Student: The target is the bacterial ribosomal silencing factor RsfS: MSQNEFINKNVDEIADNKELEFPLNIAMASAWILGNFKGINLKVLDMRKTTSLADYFVLASATNSAMANAMSDEIGKQMKRKGQTIVSKEGLHQSTDWILIDAGDIIVHIFDESSREAYDIDNLWSVPSVDIPNEYYYSDEAESTSGDEKGYF

The starting minibinder is: NKIEELIKKNKELVEKLKEFKEKSKKNPKKVGVLSRLIEKLEEILEGFDYLEKKAEDDDDDDDDIEEQFRILYRRGLIRYEIASPILKRLENQ

Predicted complex (target, then binder):
């Protein structure tokens, strides 16, 4: 299975999951993408009672700028593939301390680690967080045992 | 007008951020965060100045200018809604 086919399959499983009501399905799919690209400290914040700007914020930290840009690029690609409009992206092609992707109903925030700590955005609002399954986080075990058979068929 | 209201809110927040930055000048972590927030809000204000001048140009009659205003307005709202509570938290530390 190609890397693109693997990503598309997992995104579709989440985005098309009837148990995840729109736009939570898109927020959770975004969290999965961020974790697949080795993002850490993933959070999905339920903002529906705090602001009218978006229903969910999706947060991740990236350990370097190449990772942050790859995460952002894949979020954009998958949003387009699933028919979600991206209103704007900020922070691309500059400092990678804070990338913001506005997808209307959800907003994705990708920070470097020091900026994540300095802004402390995780605790900025008293809002519920949605549980993130542990398998969303990248691991060597997940890579070696994921899906059917990787790389041989 | 919603754009004028957002511009006013952003200018007021920039002034508050600058005042608190001066009070925090011995705290490098706070100064860094405050400087970054000021920069992000000032980019919005500068963006509106640019679009207003572009809209006055007789050469610029394309529909795109209205879309640029809508996008910038939403960016400004988002930056305001993040920066305002960060300031309140920093003031309470």
């Amino acid at each position: 299975m190609s890397q693109n086919e693997f990503i598309n399959k997992n995104v579709d499983e989440i985005a098309d999951n009837k148990e995840l009501e729109f736009p939570l399905n898109i927020a959770m799919a975004s969290a999965w993408i961020l974790g697949n690209f080795k993002g850490i400290n993933l959070k999905v914040l339920d903002m529906r009672k705090t602001t009218s700007l978006a229903d969910y914020f999706v947060l991740a930290s990236a350990t370097n700028s190449a990772m942050a840009n790859a995460m952002s690029d894949e979020i954009g690609k998958q949003m387009k593939r699933k028919g979600q409009t991206i209103v704007s992206k900020e922070g691309l092609h500059q400092s990678t301390d804070w990338i913001l992707i506005d997808a209307g109903d959800i907003i994705v925030h990708i920070f470097d680690e020091s900026s994540r700590e300095a802004y402390d955005i995780d605790n900025l609002w008293s809002v519920p967080s949605v549980d993130i399954p542990n398998e969303y986080y990248y691991s060597d075990e997940a890579e070696s045992t994921s899906g059917d058979e990787k790389g041989y068929f | 007008n919603k754009i004028e209201e957002l511009i006013k809110k952003n200018k007021e927040l920039v002034e508050k951020l600058k005042e608190f930055k001066e009070k925090s000048k011995k705290n490098p972590k706070k100064v860094g965060v405050l400087s970054r927030l000021i920069e992000k809000l000032e980019e919005i204000l500068e963006g509106f100045d640019y679009l207003e001048k572009k809209a006055e140009d007789d050469d610029d009659d394309d529909d795109d200018i209205e879309e640029q205003f809508r996008i910038l307005y939403r960016r400004g709202l988002i930056r305001y809604e993040i920066a305002s509570p960060i300031l309140k938290r920093l003031e309470n530390q």

Tutor: Every structure and binding outcome here is computed rather than measured.

Student: Take the starting design as the template, our best so far. Its Glu81, in helix 3, rests against the target's Leu53. Is p.Glu81Asp predicted to improve binding?

Tutor: No, it is a large regression, with no reliable pose. Aspartate keeps the charge but is one carbon shorter, so reach may matter here, though that is only an inference.

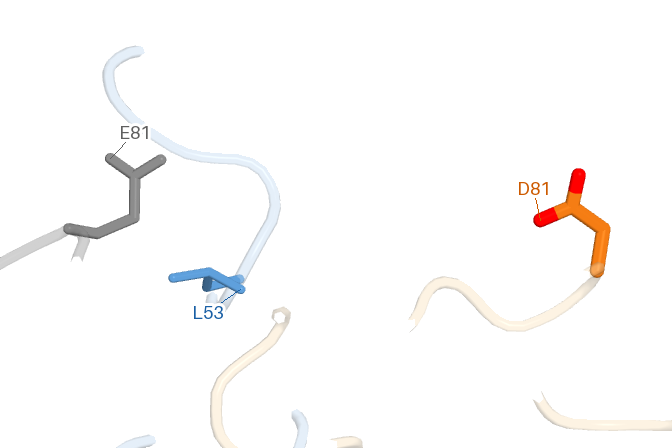
The p.Glu81Asp variant laid onto the template's pose near Leu53, with the old side chain gray, the new one orange and target residues blue. Only one of the repeated predictions is pictured each time, with dashes for its possible hydrogen bonds; some don't hold up in repeat predictions, and the text doesn't count them.

Student: The binder's Arg89, late in helix 3, hydrogen-bonds to the backbone of the target's Tyr119 and Asp120, forms a salt bridge with Asp120, and leans on Asp120 and Leu124. Does p.Arg89Ala make the binder less effective in the prediction?

Tutor: Yes, far less effective. Alanine makes no lasting contact and the pose shifts. The binder's Arg75 also loses its packing on Ser88 and Glu90, and Ile82 leaves Trp125. Arginine's polar tip probably anchors this end of the helix.

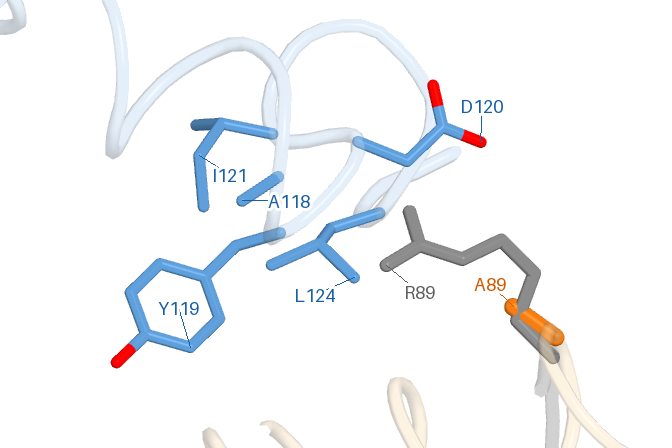
The p.Arg89Ala edit beside the target's Tyr119, Asp120 and Leu124.

Student: Arg79, in the binder's helix 3, forms a salt bridge with the target's Glu90. With p.Arg79Asn, would you expect a stronger or weaker binder?

Tutor: Much weaker. The binder docks differently, with Asn79 against the target's Ser52, Ala54 and Asp55 and hydrogen-bonded to the Ala54 backbone. A short, neutral amide probably cannot replace arginine's hold on Glu90.

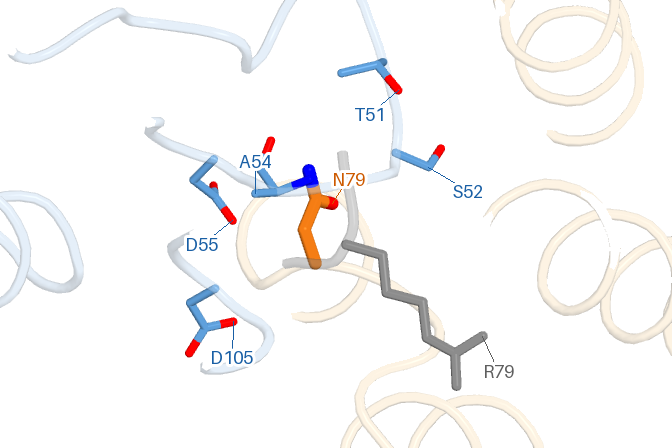
The p.Arg79Asn edit near the target's Ser52, Ala54 and Asp55, with the template laid onto the new pose.

Student: The binder's Ile78, midway along helix 3, sits against the target's Leu53, Asp102 and Ile107. Is p.Ile78Glu predicted to bind more strongly than the template?

Tutor: No, far more weakly. Glutamate still touches Leu53 and Asp102, but loses Ile107 and brings its negative charge close to Glu90 and Asp102. The binder's Arg75 stops touching Ser88, while Arg89 gains Asn123 but loses its hydrogen bond to the Asp120 backbone. Repulsion and poorer hydrophobic packing are the likely costs.

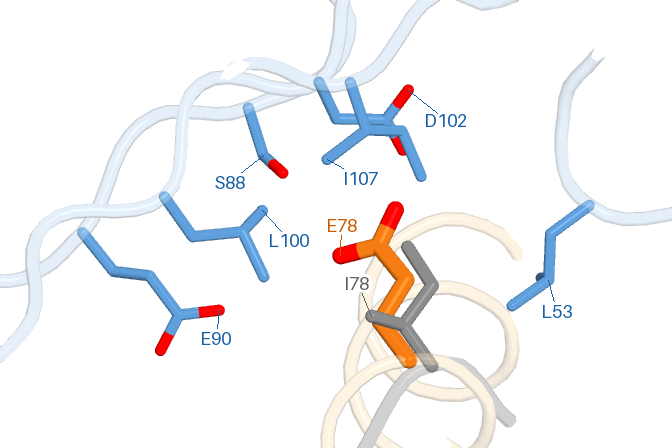
The p.Ile78Glu edit among the target's Leu53, Glu90, Asp102 and Ile107.

Student: A turn further on, the binder's Ile82 nestles against the target's Trp98, Ile121 and Trp125. Which way, if any, would p.Ile82Tyr move predicted binding?

Tutor: Downward. Tyrosine keeps both tryptophans, reaches Phe57 and Leu100, and hydrogen-bonds to His109. However, it loses Ile121, and the binder's Arg75 comes off Ser88. This hydrophobic patch may suit isoleucine's shape better than a large ring, even one that finds new partners.

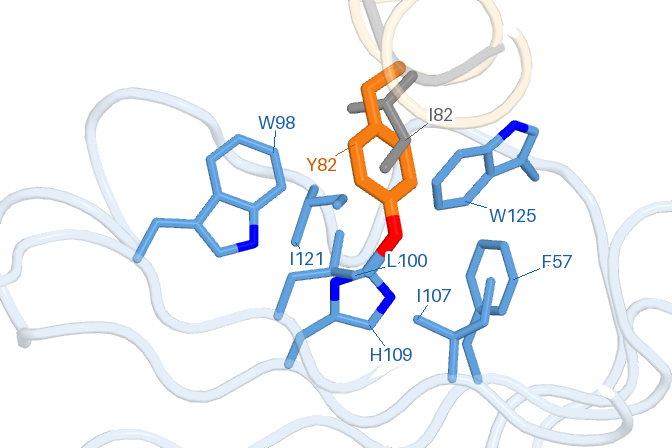
The p.Ile82Tyr edit among the target's Phe57, Trp98, Leu100, His109, Ile121 and Trp125.

Student: Back to the binder's Arg79 and its salt bridge with Glu90. Does p.Arg79Lys count as an improvement in modelled binding?

Tutor: No, it is a large regression, and no convincing pose emerges. Lysine is positive too, so charge alone seems insufficient. Since asparagine also fares badly, the position may need arginine's reach and its broad, flat guanidinium group.

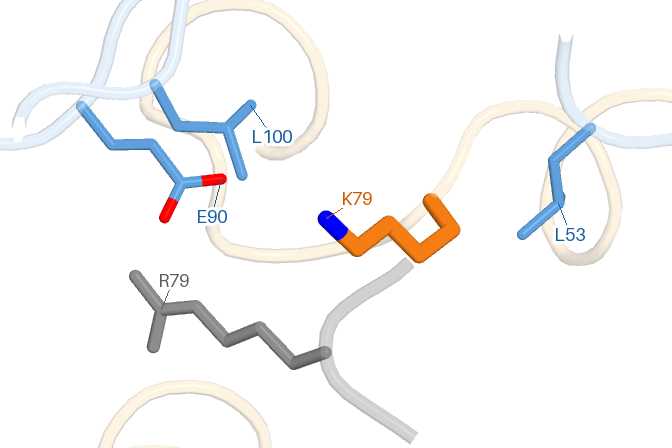
The p.Arg79Lys variant laid onto the template's pose near the target's Leu53, Glu90 and Leu100.

Student: The binder's Arg74, in helix 3, hydrogen-bonds to the backbone of the target's Leu53 and Gly104, and lies against Asp102 in a salt bridge. Is p.Arg74Ile expected to make binding less effective?

Tutor: Yes, much less. Isoleucine touches only the target's Val87. The binder's Ile78 picks up Leu100, but Ile82 loses Trp125 and Pro85 loses Leu124. A hydrocarbon side chain offers nothing to a carboxylate or backbone oxygens, which probably explains the drop.

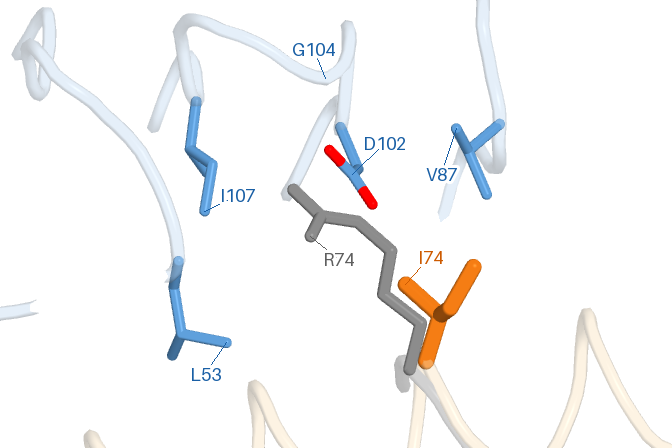
The p.Arg74Ile edit with the target's Leu53, Val87, Asp102 and Gly104.

Student: Consider the binder's Ile82 again, on Trp98, Ile121 and Trp125. Would p.Ile82Val give a stronger or weaker binder in the model?

Tutor: Far weaker. Valine keeps the tryptophans but loses Ile121, and the pose shifts. Being one carbon smaller, it may underfill the patch. Alongside tyrosine, this suggests a close requirement for size and shape.

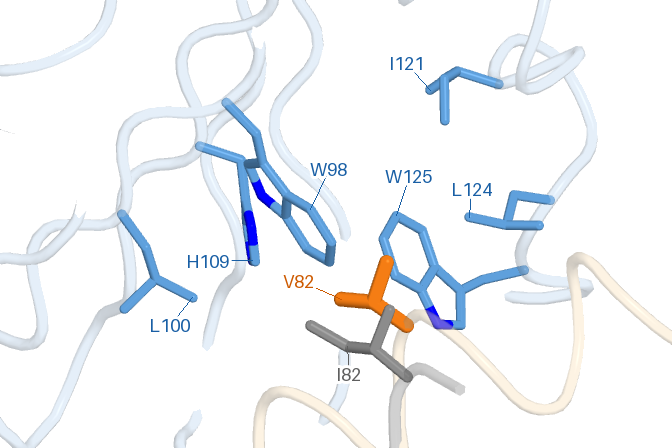
The p.Ile82Val edit near the target's Trp98, Ile121 and Trp125.

Student: The binder's Arg89 holds Asp120 and the backbone there and at Tyr119, while touching Leu124. Is p.Arg89Tyr a stronger predicted binder than the template?

Tutor: No, much weaker. Tyrosine merely rests on Asp120. Elsewhere, the binder's Val33 loses Ala118, Arg75 loses Ser88 and Ile82 loses Trp125. Bulk and a hydroxyl apparently cannot replace arginine's charge and multiple hydrogen-bond donors.

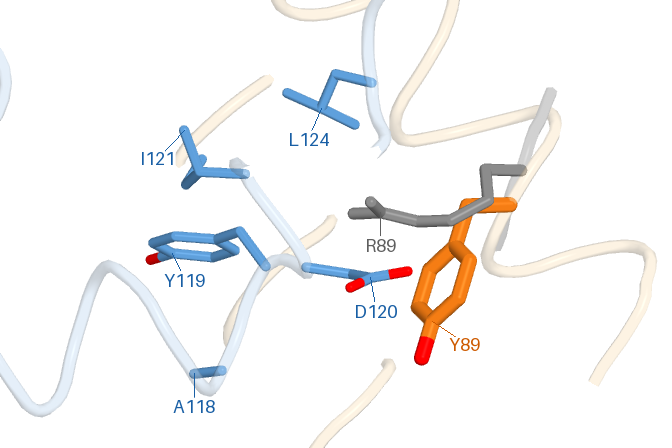
The p.Arg89Tyr edit beside the target's Ala118, Tyr119, Asp120 and Leu124.

Student: In the binder's helix 2, Val33 lies against the target's Ala118 and Tyr119. In what direction, if any, would p.Val33Pro take computed binding?

Tutor: Sharply downward. The binder adopts another pose, with Pro33 against the target's Glu90, Trp98 and Leu100. Proline restricts the backbone and lacks an amide hydrogen, so it may disturb helix 2 as well as giving up valine's fit.

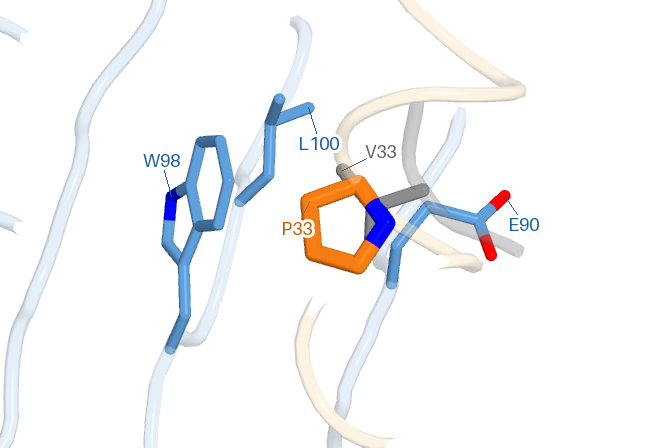
The p.Val33Pro edit near the target's Glu90, Trp98 and Leu100, with the template laid onto the new pose.

Student: What about p.Arg89Val, replacing the binder's arginine that meets Tyr119, Asp120 and Leu124? Is that a predicted improvement?

Tutor: No, a large regression. Valine touches Asp120 but makes neither the salt bridge nor the backbone hydrogen bonds. The binder's other contacts persist, which points to arginine's own interactions as what is missed.

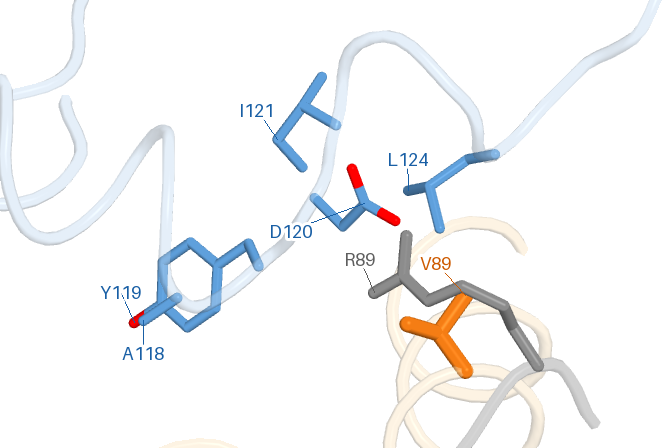
The p.Arg89Val edit beside the target's Tyr119, Asp120 and Leu124.

Student: The binder's Arg75, in helix 3, lies across the target's Ser88 and Glu90, forming a salt bridge with the latter. Does p.Arg75His leave the binder less effective in the model?

Tutor: Yes, less effective. Histidine stays against Ser88 and hydrogen-bonds to it, but loses Glu90. It is shorter and usually neutral, and its new bond probably does not repay the lost charge pairing.

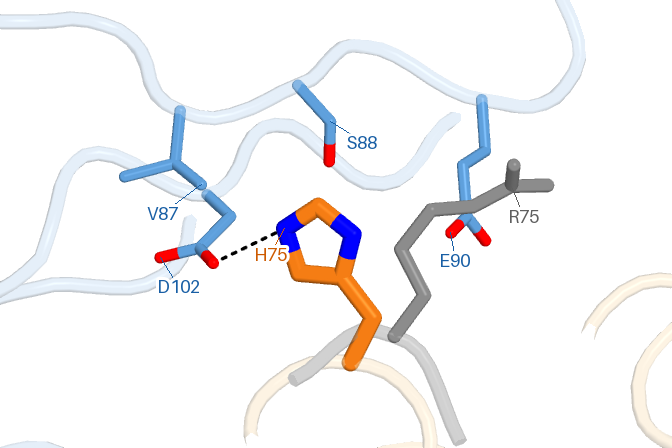
The p.Arg75His edit near the target's Ser88 and Glu90.

Student: Glu43, in the binder's helix 2, has no consistent contact with the target. Would you expect p.Glu43Gly to make a stronger or weaker binder?

Tutor: Stronger, so this variant becomes the template. Gly43 has no consistent contact either, leaving the gain unexplained by the interface. Removing a negative charge might help against an acidic target, or the helix might settle differently, but both are guesses.

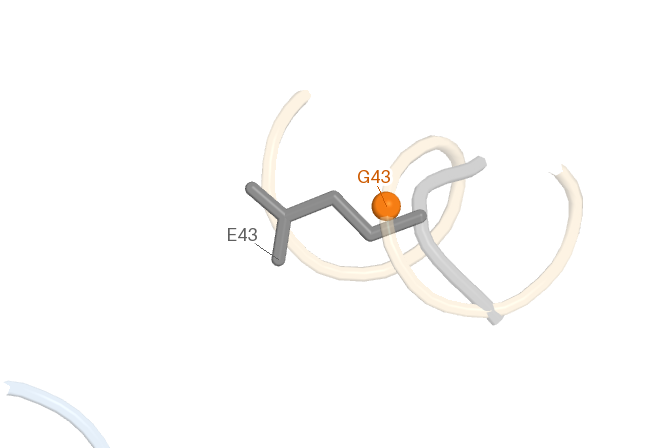
The p.Glu43Gly edit, with no target residue close enough to be drawn.

Student: In this template, the binder's Arg89 still pairs with Asp120 and hydrogen-bonds to the backbone of Tyr119 and Asp120. Is p.Arg89Glu predicted to be the stronger binder?

Tutor: No, far weaker. Glutamate finds no stable contact and the pose shifts, with the binder's Ile78 leaving Leu53 and Pro85 leaving Leu124. Asp120 may repel it, and like alanine, tyrosine and valine, it cannot reproduce arginine's polar network.

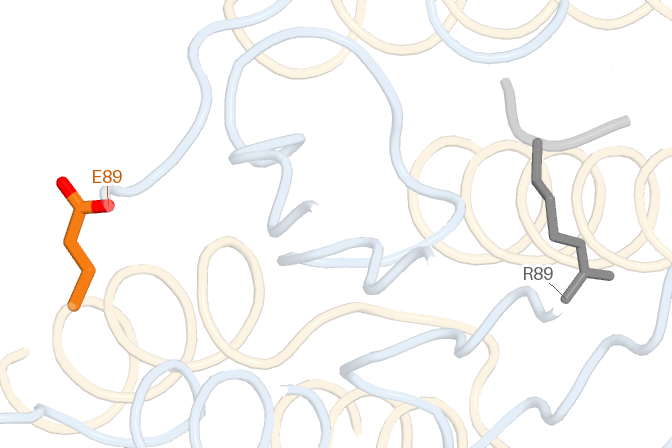
The p.Arg89Glu edit, with the template laid onto the new pose and no target residue close enough to be drawn.

Student: The binder's Leu77, in helix 3, touches the target's Leu53. Which way, if any, does p.Leu77Gln move predicted binding?

Tutor: Upward, and it joins Gly43 in the template. Glutamine still touches Leu53. Elsewhere, the binder's Lys40 gains a salt bridge to Asp97, and Arg89 settles against Asp120. Glutamine's methylenes may preserve the packing while its amide tolerates water, and the distant gains suggest a subtle reseating.

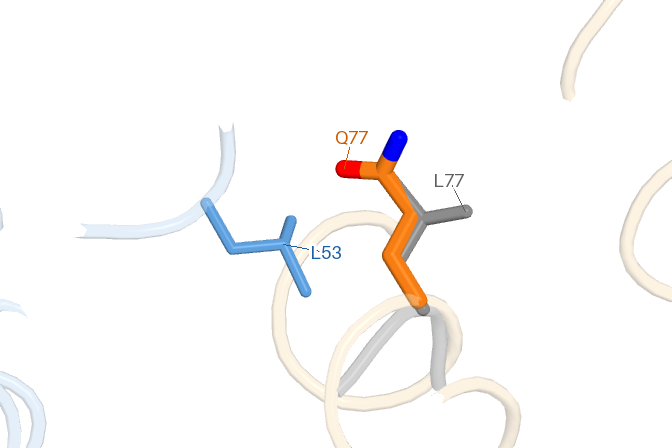
The p.Leu77Gln edit beside the target's Leu53.

Student: Phe20, in the binder's helix 1, makes no regular contact with the target. Does p.Phe20Leu improve modelled binding?

Tutor: No, it is neither better nor worse, so the template keeps Phe20. Leucine also stays off the target, and although the binder's Pro85 gains a contact with Trp125, that brings no clear benefit. Either hydrophobic side chain seems acceptable here.

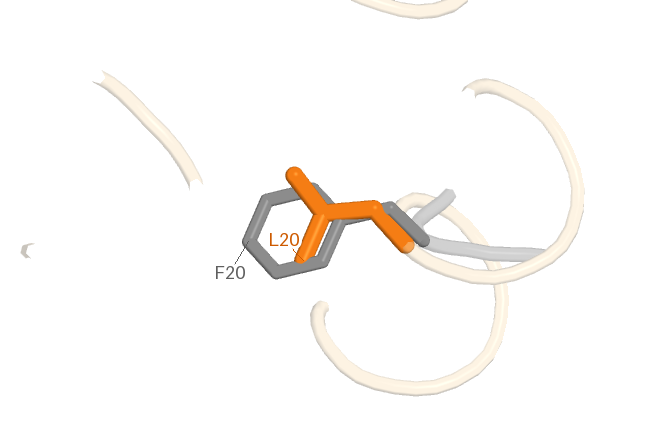
The p.Phe20Leu edit, with no target residue close enough to be drawn.

Student: Which design is best overall?

Tutor: The one carrying p.Glu43Gly and p.Leu77Gln. It is predicted to bind far better than the starting design, with a confidently modelled interface.

Its sequence is: NKIEELIKKNKELVEKLKEFKEKSKKNPKKVGVLSRLIEKLEGILEGFDYLEKKAEDDDDDDDDIEEQFRILYRRGQIRYEIASPILKRLENQ

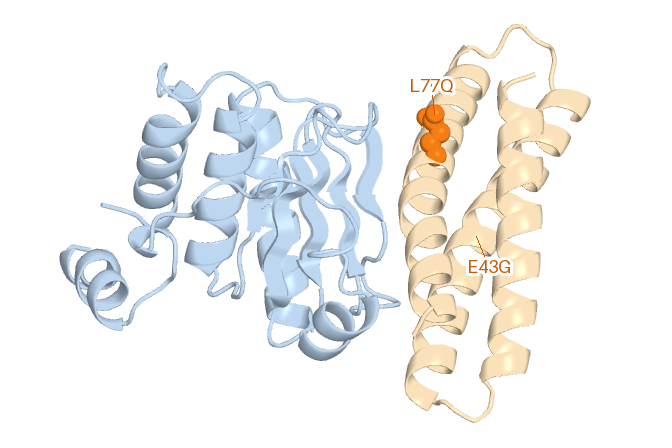
The whole final complex, with the target pale blue, the binder pale orange and the changed positions, Gly43 and Gln77, as orange spheres.

Student: What does this target want from a binder?

Tutor: The predictions favor a helix that combines arginines with closely fitted hydrophobic residues. On the binder's helix 3, Arg74 pairs with the target's Asp102, Arg75 and Arg79 with Glu90, and Arg89 with Asp120. Arg74 and Arg89 also hydrogen-bond to the target's backbone. Among them, Ile78 covers the target's Leu53, Leu100 and Ile107, Ile82 meets Trp98 and Trp125, and Pro85 and Ile86 rest on Leu124.

The binder's Gln77 and Glu81 flank the target's Leu53, with Glu81 also hydrogen-bonding to Thr51, so long polar side chains suit that spot. From helix 2, Val33 and Leu37 sit on the target's Tyr119, while Arg36 and Lys40 pair with Asp97. Away from the interface, glycine is favored over glutamate at 43, for unclear reasons.

On the binder, the predictions argue against replacing any of those four helix 3 arginines, even with lysine at 79. They also disfavor an acid at 78, a larger or smaller residue at 82, a shorter acid at 81 and proline at 33.